# A nanobody against a beta-lactamase hydrolase domain-containing protein

The target is a beta-lactamase hydrolase domain-containing protein from Stutzerimonas nitrititolerans, possibly just one domain of it.

Target sequence: MDIPIVRHDDAFATTGQLCLHDLDRVVAAGFRSILCNRPDGEGGAEQPGSEALSVRAEQLGLAFAYLPIPSVDVGEDEVRAFARVLELLPKPVLAFCRTGRRSSRLHERYLADFTSYAAPRVQESAC

Starting nanobody (VHH): QVQLVESGGGLVQAGGSLRLSCAASGNIRSLVVMGWYRQTPGSQRELVATIPRYRGGEAGNTNYVDSVKGRFTISGDNAKNTVYLQMSSLKPEDTAVYYCNLENVGGGSGYSDDYWGQGTQVTVSS

This is the structural model for those sequences.
Amino acid sequence: MDIPIVRHDDAFATTGQLCLHDLDRVVAAGFRSILCNRPDGEGGAEQPGSEALSVRAEQLGLAFAYLPIPSVDVGEDEVRAFARVLELLPKPVLAFCRTGRRSSRLHERYLADFTSYAAPRVQESAC
Amino acid sequence: QVQLVESGGGLVQAGGSLRLSCAASGNIRSLVVMGWYRQTPGSQRELVATIPRYRGGEAGNTNYVDSVKGRFTISGDNAKNTVYLQMSSLKPEDTAVYYCNLENVGGGSGYSDDYWGQGTQVTVSS
Repeated sequence: MDIPIVRHDDAFATTGQLCLHDLDRVVAAGFRSILCNRPDGEGGAEQPGSEALSVRAEQLGLAFAYLPIPSVDVGEDEVRAFARVLELLPKPVLAFCRTGRRSSRLHERYLADFTSYAAPRVQESAC
Repeated sequence: QVQLVESGGGLVQAGGSLRLSCAASGNIRSLVVMGWYRQTPGSQRELVATIPRYRGGEAGNTNYVDSVKGRFTISGDNAKNTVYLQMSSLKPEDTAVYYCNLENVGGGSGYSDDYWGQGTQVTVSS
């Protein structure tokens, strides 16, 4: 079984580490862009490098961006950078890190920080 | 660092055409926004056109200031990290110094850096 893809909305999905051979399937699934959130070297020699993935994405007509996020404890600057990258990339975007958790956290923070639809919690509800 | 080299400016009569080029070199990320701005003495730089550029994908949505829509076209050559501004139906009010800009988007220790060329003069005589 292949690594599952979690779709967050029509524009954005997350997954675990992609290998070069996975990119054909990313195209077949209808994604237009890949966002690499896993820092190069994190998984040692067996981790595909972001540059090698970028070259393969180019061959397949996929857009590619590298925005390394070292932990799930994402900062404001990282969320702002993510927002800029997401604005620019053709949709839908498939983002990945080792397991998808960091990419999902970035998107969660983006929705909370950069959209008008974020609802205040508790302030609206007295019960 | 990133270096930008503009070319193609000059003197042209109203109604004429020019093609500006901007070649980028150095530490260029896989996702950038390149564009052209212009400036007359005593004024702020004005956006003219932008184009997102990424390795291996379709060009992103171009943007133009309203005053140049239908007359100017921005395009890119991904293999050469080069963008062009095709300027047609030139008017005297297009006279300015034109600057190339590159924004490196994303990356390791920073989220973006802006780089500017030295500028190229475009003069449109009536």

Residues are numbered sequentially along each chain, without an antibody numbering scheme. Every structure and binding outcome here is computed, not measured.

The site spans a target strand (A63 to L67), a helix running from D77 to L88, another carrying E51, S54 and E58, and neighbouring loops. The binder's three recognition loops, CDR1 to CDR3, all reach it. Binder L31, V33, P52 and V105 gather around target L88, while binder R55 and E103 form salt bridges with target E51 and R84, respectively. Each trial mutates the template, meaning the best design so far.

## CDR2 and CDR3 along the strand and helices

Trial 1, G57L/S109R, is a large predicted regression from the template. Binder G57 in CDR2 only grazes target G61, L62 and A63, and S109 in CDR3 has no lasting contact. The variant cannot be placed reliably on the target, so we cannot tell which mutation is responsible.

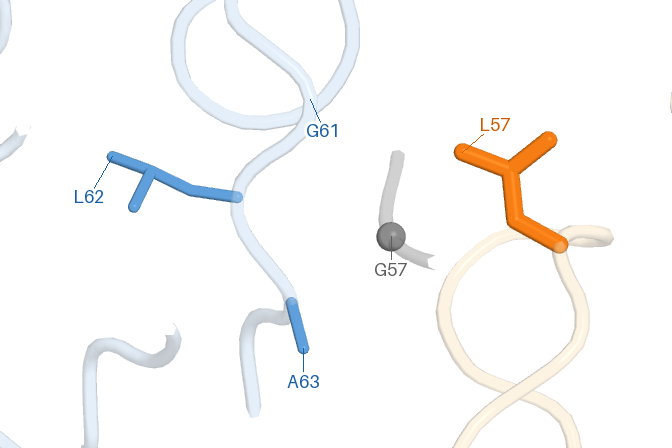
G57L laid onto the template's pose near target G61, L62 and A63, with the old side chain gray, the new one orange and target residues blue. Only one of the repeated predictions is pictured each time, with dashes for its possible hydrogen bonds; the discussion ignores those that don't recur across predictions.

Trial 2 looks at G56Y/E58D, and the prediction is reduced binding. Binder G56 merely brushes the target, whereas Y56 rests against target E58. Meanwhile, shortening the binder's own E58 to aspartate removes its salt bridge with target R32. That loss may outweigh the new packing, though the two effects are not separated.

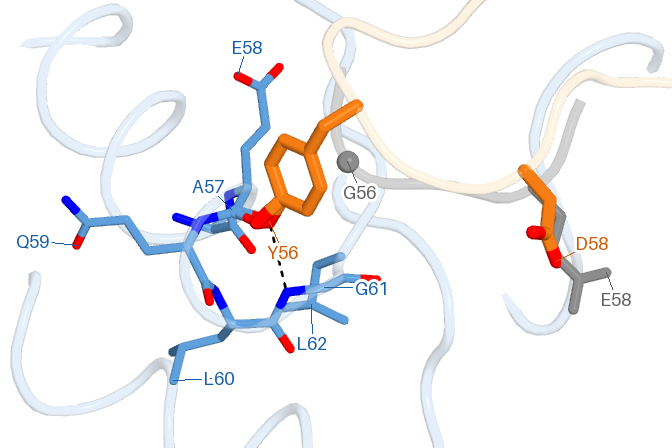
G56Y/E58D beside target A57 to L62, with the old binder laid onto the new pose.

With G56Q/V105A in trial 3, predicted affinity falls sharply, and no dependable pose emerges. Glutamine adds bulk where binder G56 skims the target, and alanine trims the CDR3 valine that leans on target L88. Either could be costly.

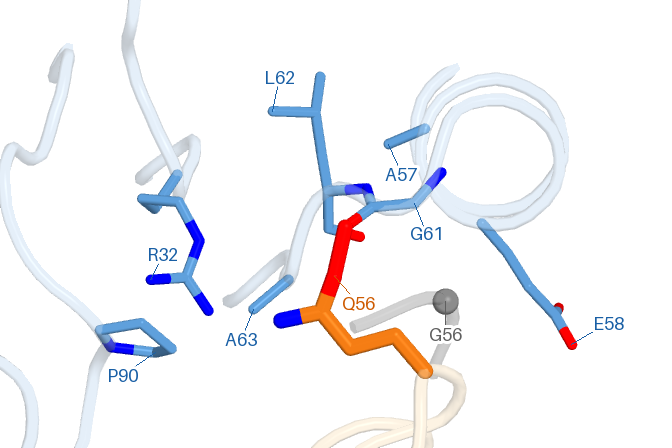
G56Q near target E58, G61, L62 and A63.

Trial 4, Y54Q/V105Y, is another large predicted step back. In the template, the ring of binder Y54 lies against target A63 and P90, and V105 meets target L88. The variant replaces that ring with a polar chain and the compact valine with a bulky aromatic. Its placement is too uncertain to show which matters more.

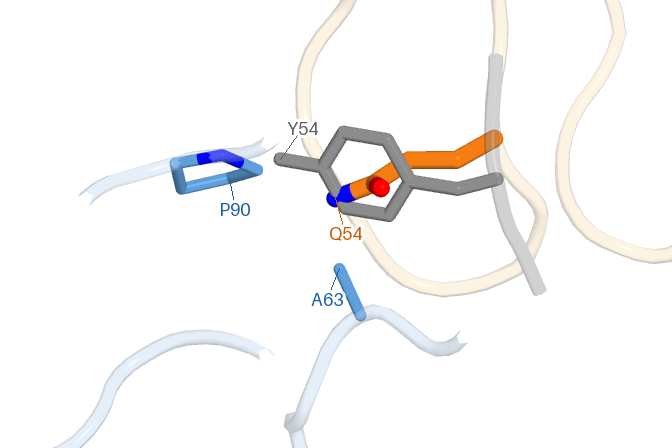
Y54Q beside target A63 and P90.

Trial 5 looks at V105I, which is predicted to enhance binding and becomes the template. Binder I105 touches target L88 just as valine does. Isoleucine keeps valine's branch at the beta carbon and adds one carbon, so it plausibly fills this hydrophobic contact more fully.

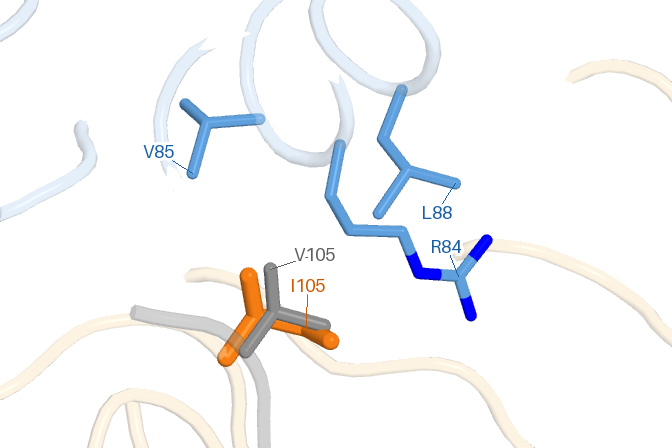
V105I beside target R84, V85 and L88.

After G56A/G57A in trial 6, predicted affinity holds about level, and the template stays. Binder A56 settles against target E58 and G61, where glycine only skims, while A57 still just grazes target G61. This CDR2 turn apparently accepts two methyl groups without profiting from them.

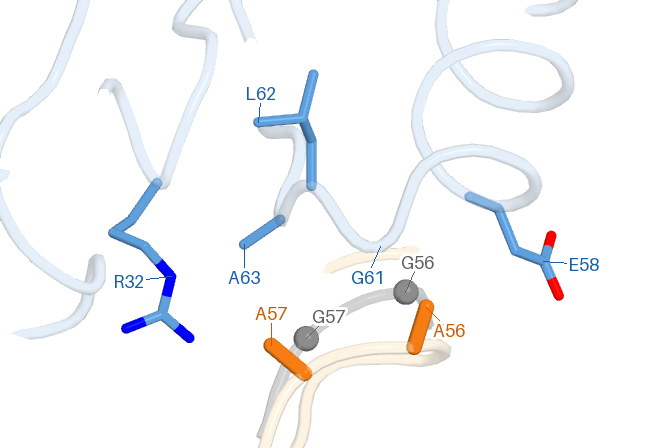
G56A/G57A near target R32, E58, G61, L62 and A63.

## Around target L88 and D77

Trial 7, R29S/P52V, is a predicted improvement, and both mutations enter the template. Binder position 29 has no persistent contact before or after, and V52 meets target L88 as proline does.

The contacts shift elsewhere. Binder S30 moves its hydrogen bond from the backbone of target F64 to that of Y66 and packs against A65, while binder L31 gains contact with target V85. Binder R55 stops packing against target E58, and binder G107 loses its backbone hydrogen bond to target Y66. The loops seem to resettle, but neither mutation can be credited alone.

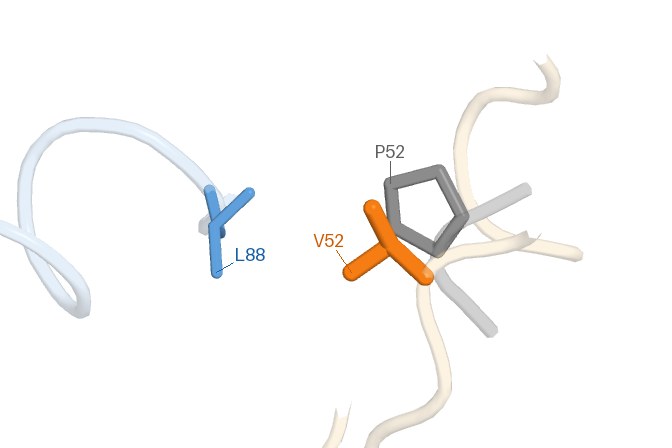
P52V beside target L88.

Trial 8 looks at Y111F, with essentially no predicted effect, so tyrosine stays. Both rings rest against target D77 from CDR3, suggesting that the hydroxyl contributes little in this template.

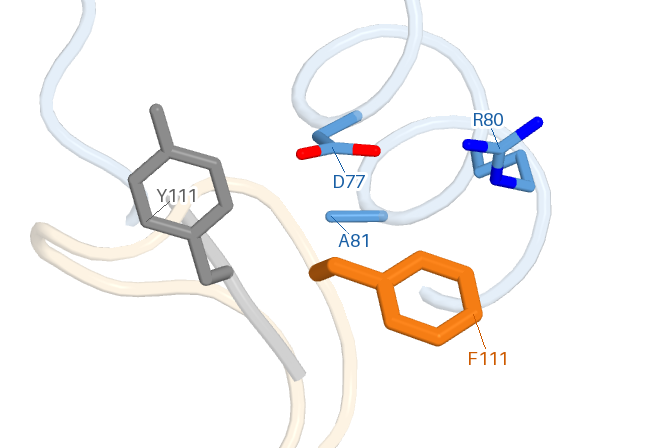
Y111F near target D77, R80 and A81.

With V33D/G56V in trial 9, predicted affinity drops steeply, and the pose becomes unreliable. Binder V33 in CDR1 lies against target L88, where a charged aspartate would be costly to bury. That is a plausible cause, but a branched valine might also strain the CDR2 turn at G56.

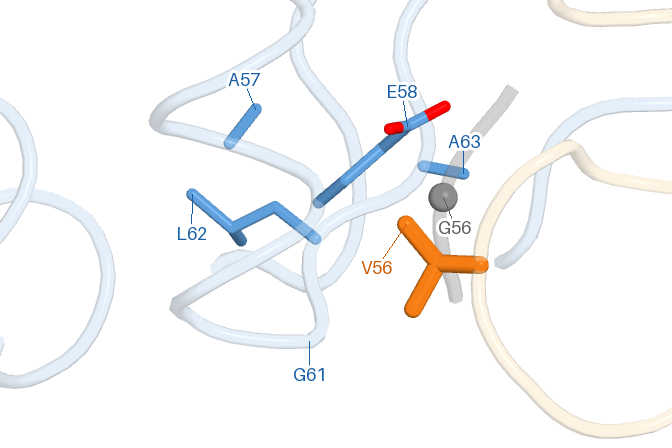
G56V near target A57, E58, G61, L62 and A63.

Trial 10, V32Y, is a predicted regression. Neither side chain holds a contact with the target, yet binder S30 slides from target A65 and Y66 back to F64, and binder R55 loses a backbone hydrogen bond with F64. The larger ring may act indirectly by reshaping CDR1.

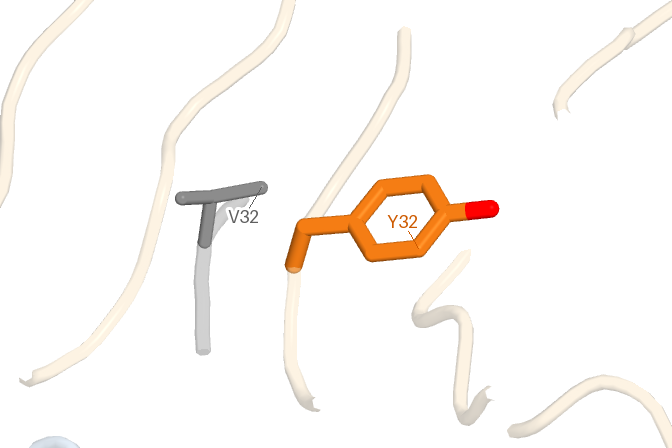
V32Y, with no target residue close enough to draw.

Trial 11 looks at Y111P, and predicted binding is about unchanged, so the template stands. Proline touches target D77 as tyrosine does. Together with Y111F, this suggests that binder position 111 needs neither a hydroxyl nor an aromatic ring here.

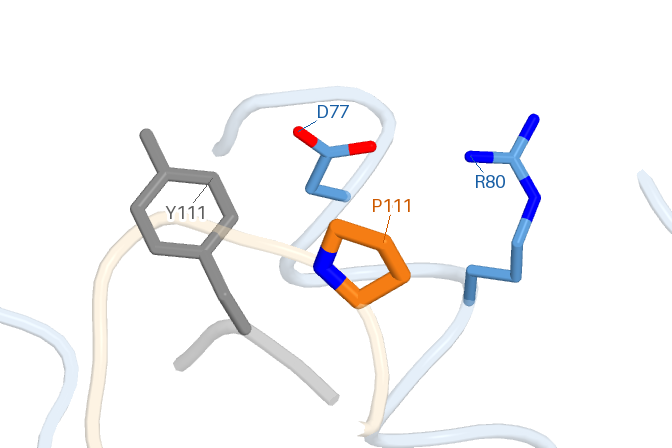
Y111P near target D77 and R80.

As a result of I105L in trial 12, predicted affinity decreases. Binder I105 now touches both target R84 and L88, but leucine keeps only R84. Binder S30, Y54 and G57 also lose contacts with target A65, L89 and L62, respectively. Since the two side chains are isomers, shape is the likely explanation: moving the branch outward appears to spoil the fit against L88.

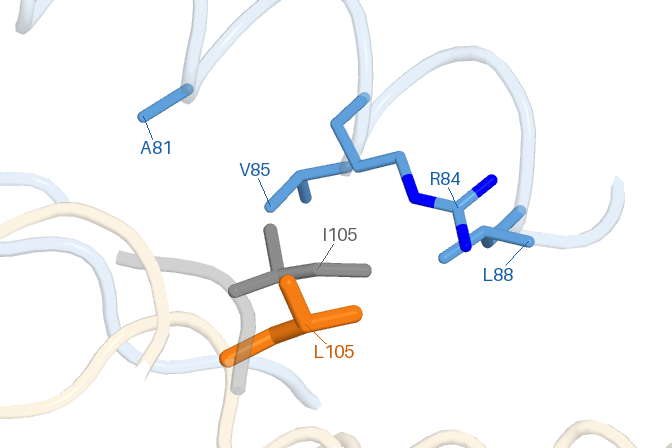
I105L beside target A81, R84, V85 and L88.

## The target strand and its neighbours

Trial 13, S30T, brings no real predicted change, and serine stays. Threonine preserves the hydrogen bond to the backbone of target Y66, while its packing moves from A65 to Y66. Either small hydroxyl side chain seems to suit this strand edge.

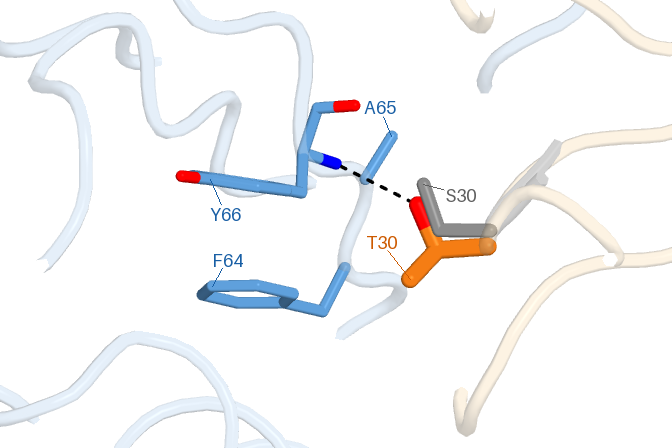
S30T beside target F64, A65 and Y66.

Trial 14 looks at L31R, which is predicted to weaken binding greatly. Binder L31 nestles among target V85, L88 and L89, and the arginine variant finds no convincing pose. A long, charged side chain probably cannot be accommodated in this hydrophobic patch.

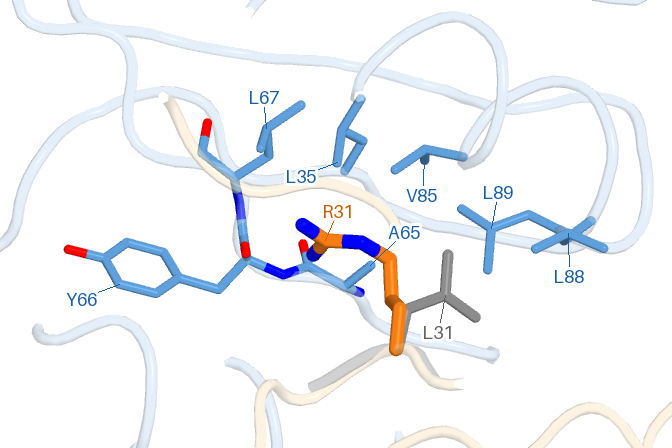
L31R laid onto the template's pose near target A65, V85, L88 and L89.

With G57L/G107S in trial 15, predicted affinity increases, and both mutations are kept. Binder G57 offers a backbone hydrogen bond to target L62, whereas L57 lies across G61, L62 and A63. Binder position 107 has no stable contact either way.

Binder Y54 gains a hydrogen bond to the backbone of target L88, and binder R55 regains packing with target E58. Binder S30 returns from target A65 and Y66 to F64, and binder L31 loses target V85. The leucine's packing is an attractive explanation, but it is not isolated. G57L also appears in trial 1, so its partner mutation or the template evidently matters.

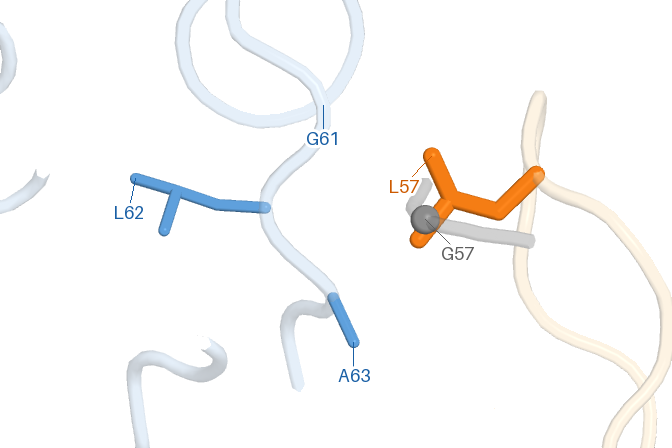
G57L beside target G61, L62 and A63.

## What the target wants

The best design comes from trial 15 and carries R29S/P52V/G57L/V105I/G107S. It is predicted to bind far better than the start, with a confidently modelled interface.

Final sequence: QVQLVESGGGLVQAGGSLRLSCAASGNISSLVVMGWYRQTPGSQRELVATIVRYRGLEAGNTNYVDSVKGRFTISGDNAKNTVYLQMSSLKPEDTAVYYCNLENIGSGSGYSDDYWGQGTQVTVSS

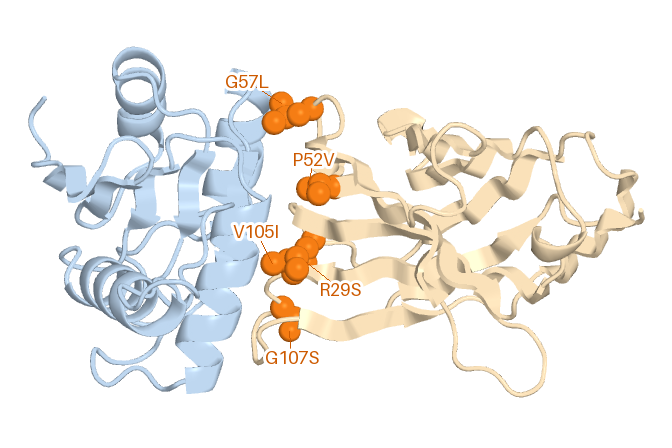
The final complex, with the target pale blue, the binder pale orange and side chains that differ from the start as orange spheres.

The predictions favor a hydrophobic cluster around target L88, built from binder L31, V33, V52 and I105. At position 105, isoleucine does better than valine or leucine. Binder Y54 covers target A63 and P90, and L57 extends the packing over target G61 to A63.

Around this core, the models favor a small hydroxyl side chain at binder position 30 to bond with the strand's backbone. They retain the salt bridges from binder R55 to target E51 and from binder E103 to target R84, though neither is tested by mutation. Binder position 111 looks tolerant, although its tyrosine ends up against target L67, E78 and A81, hydrogen bonding to E78.

The predictions argue against arginine at binder position 31 and tyrosine at 32. Aspartate at 33, loss of the ring at 54, alanine or tyrosine at 105, and anything larger than alanine at 56 also deserve caution, though each is seen only alongside another mutation.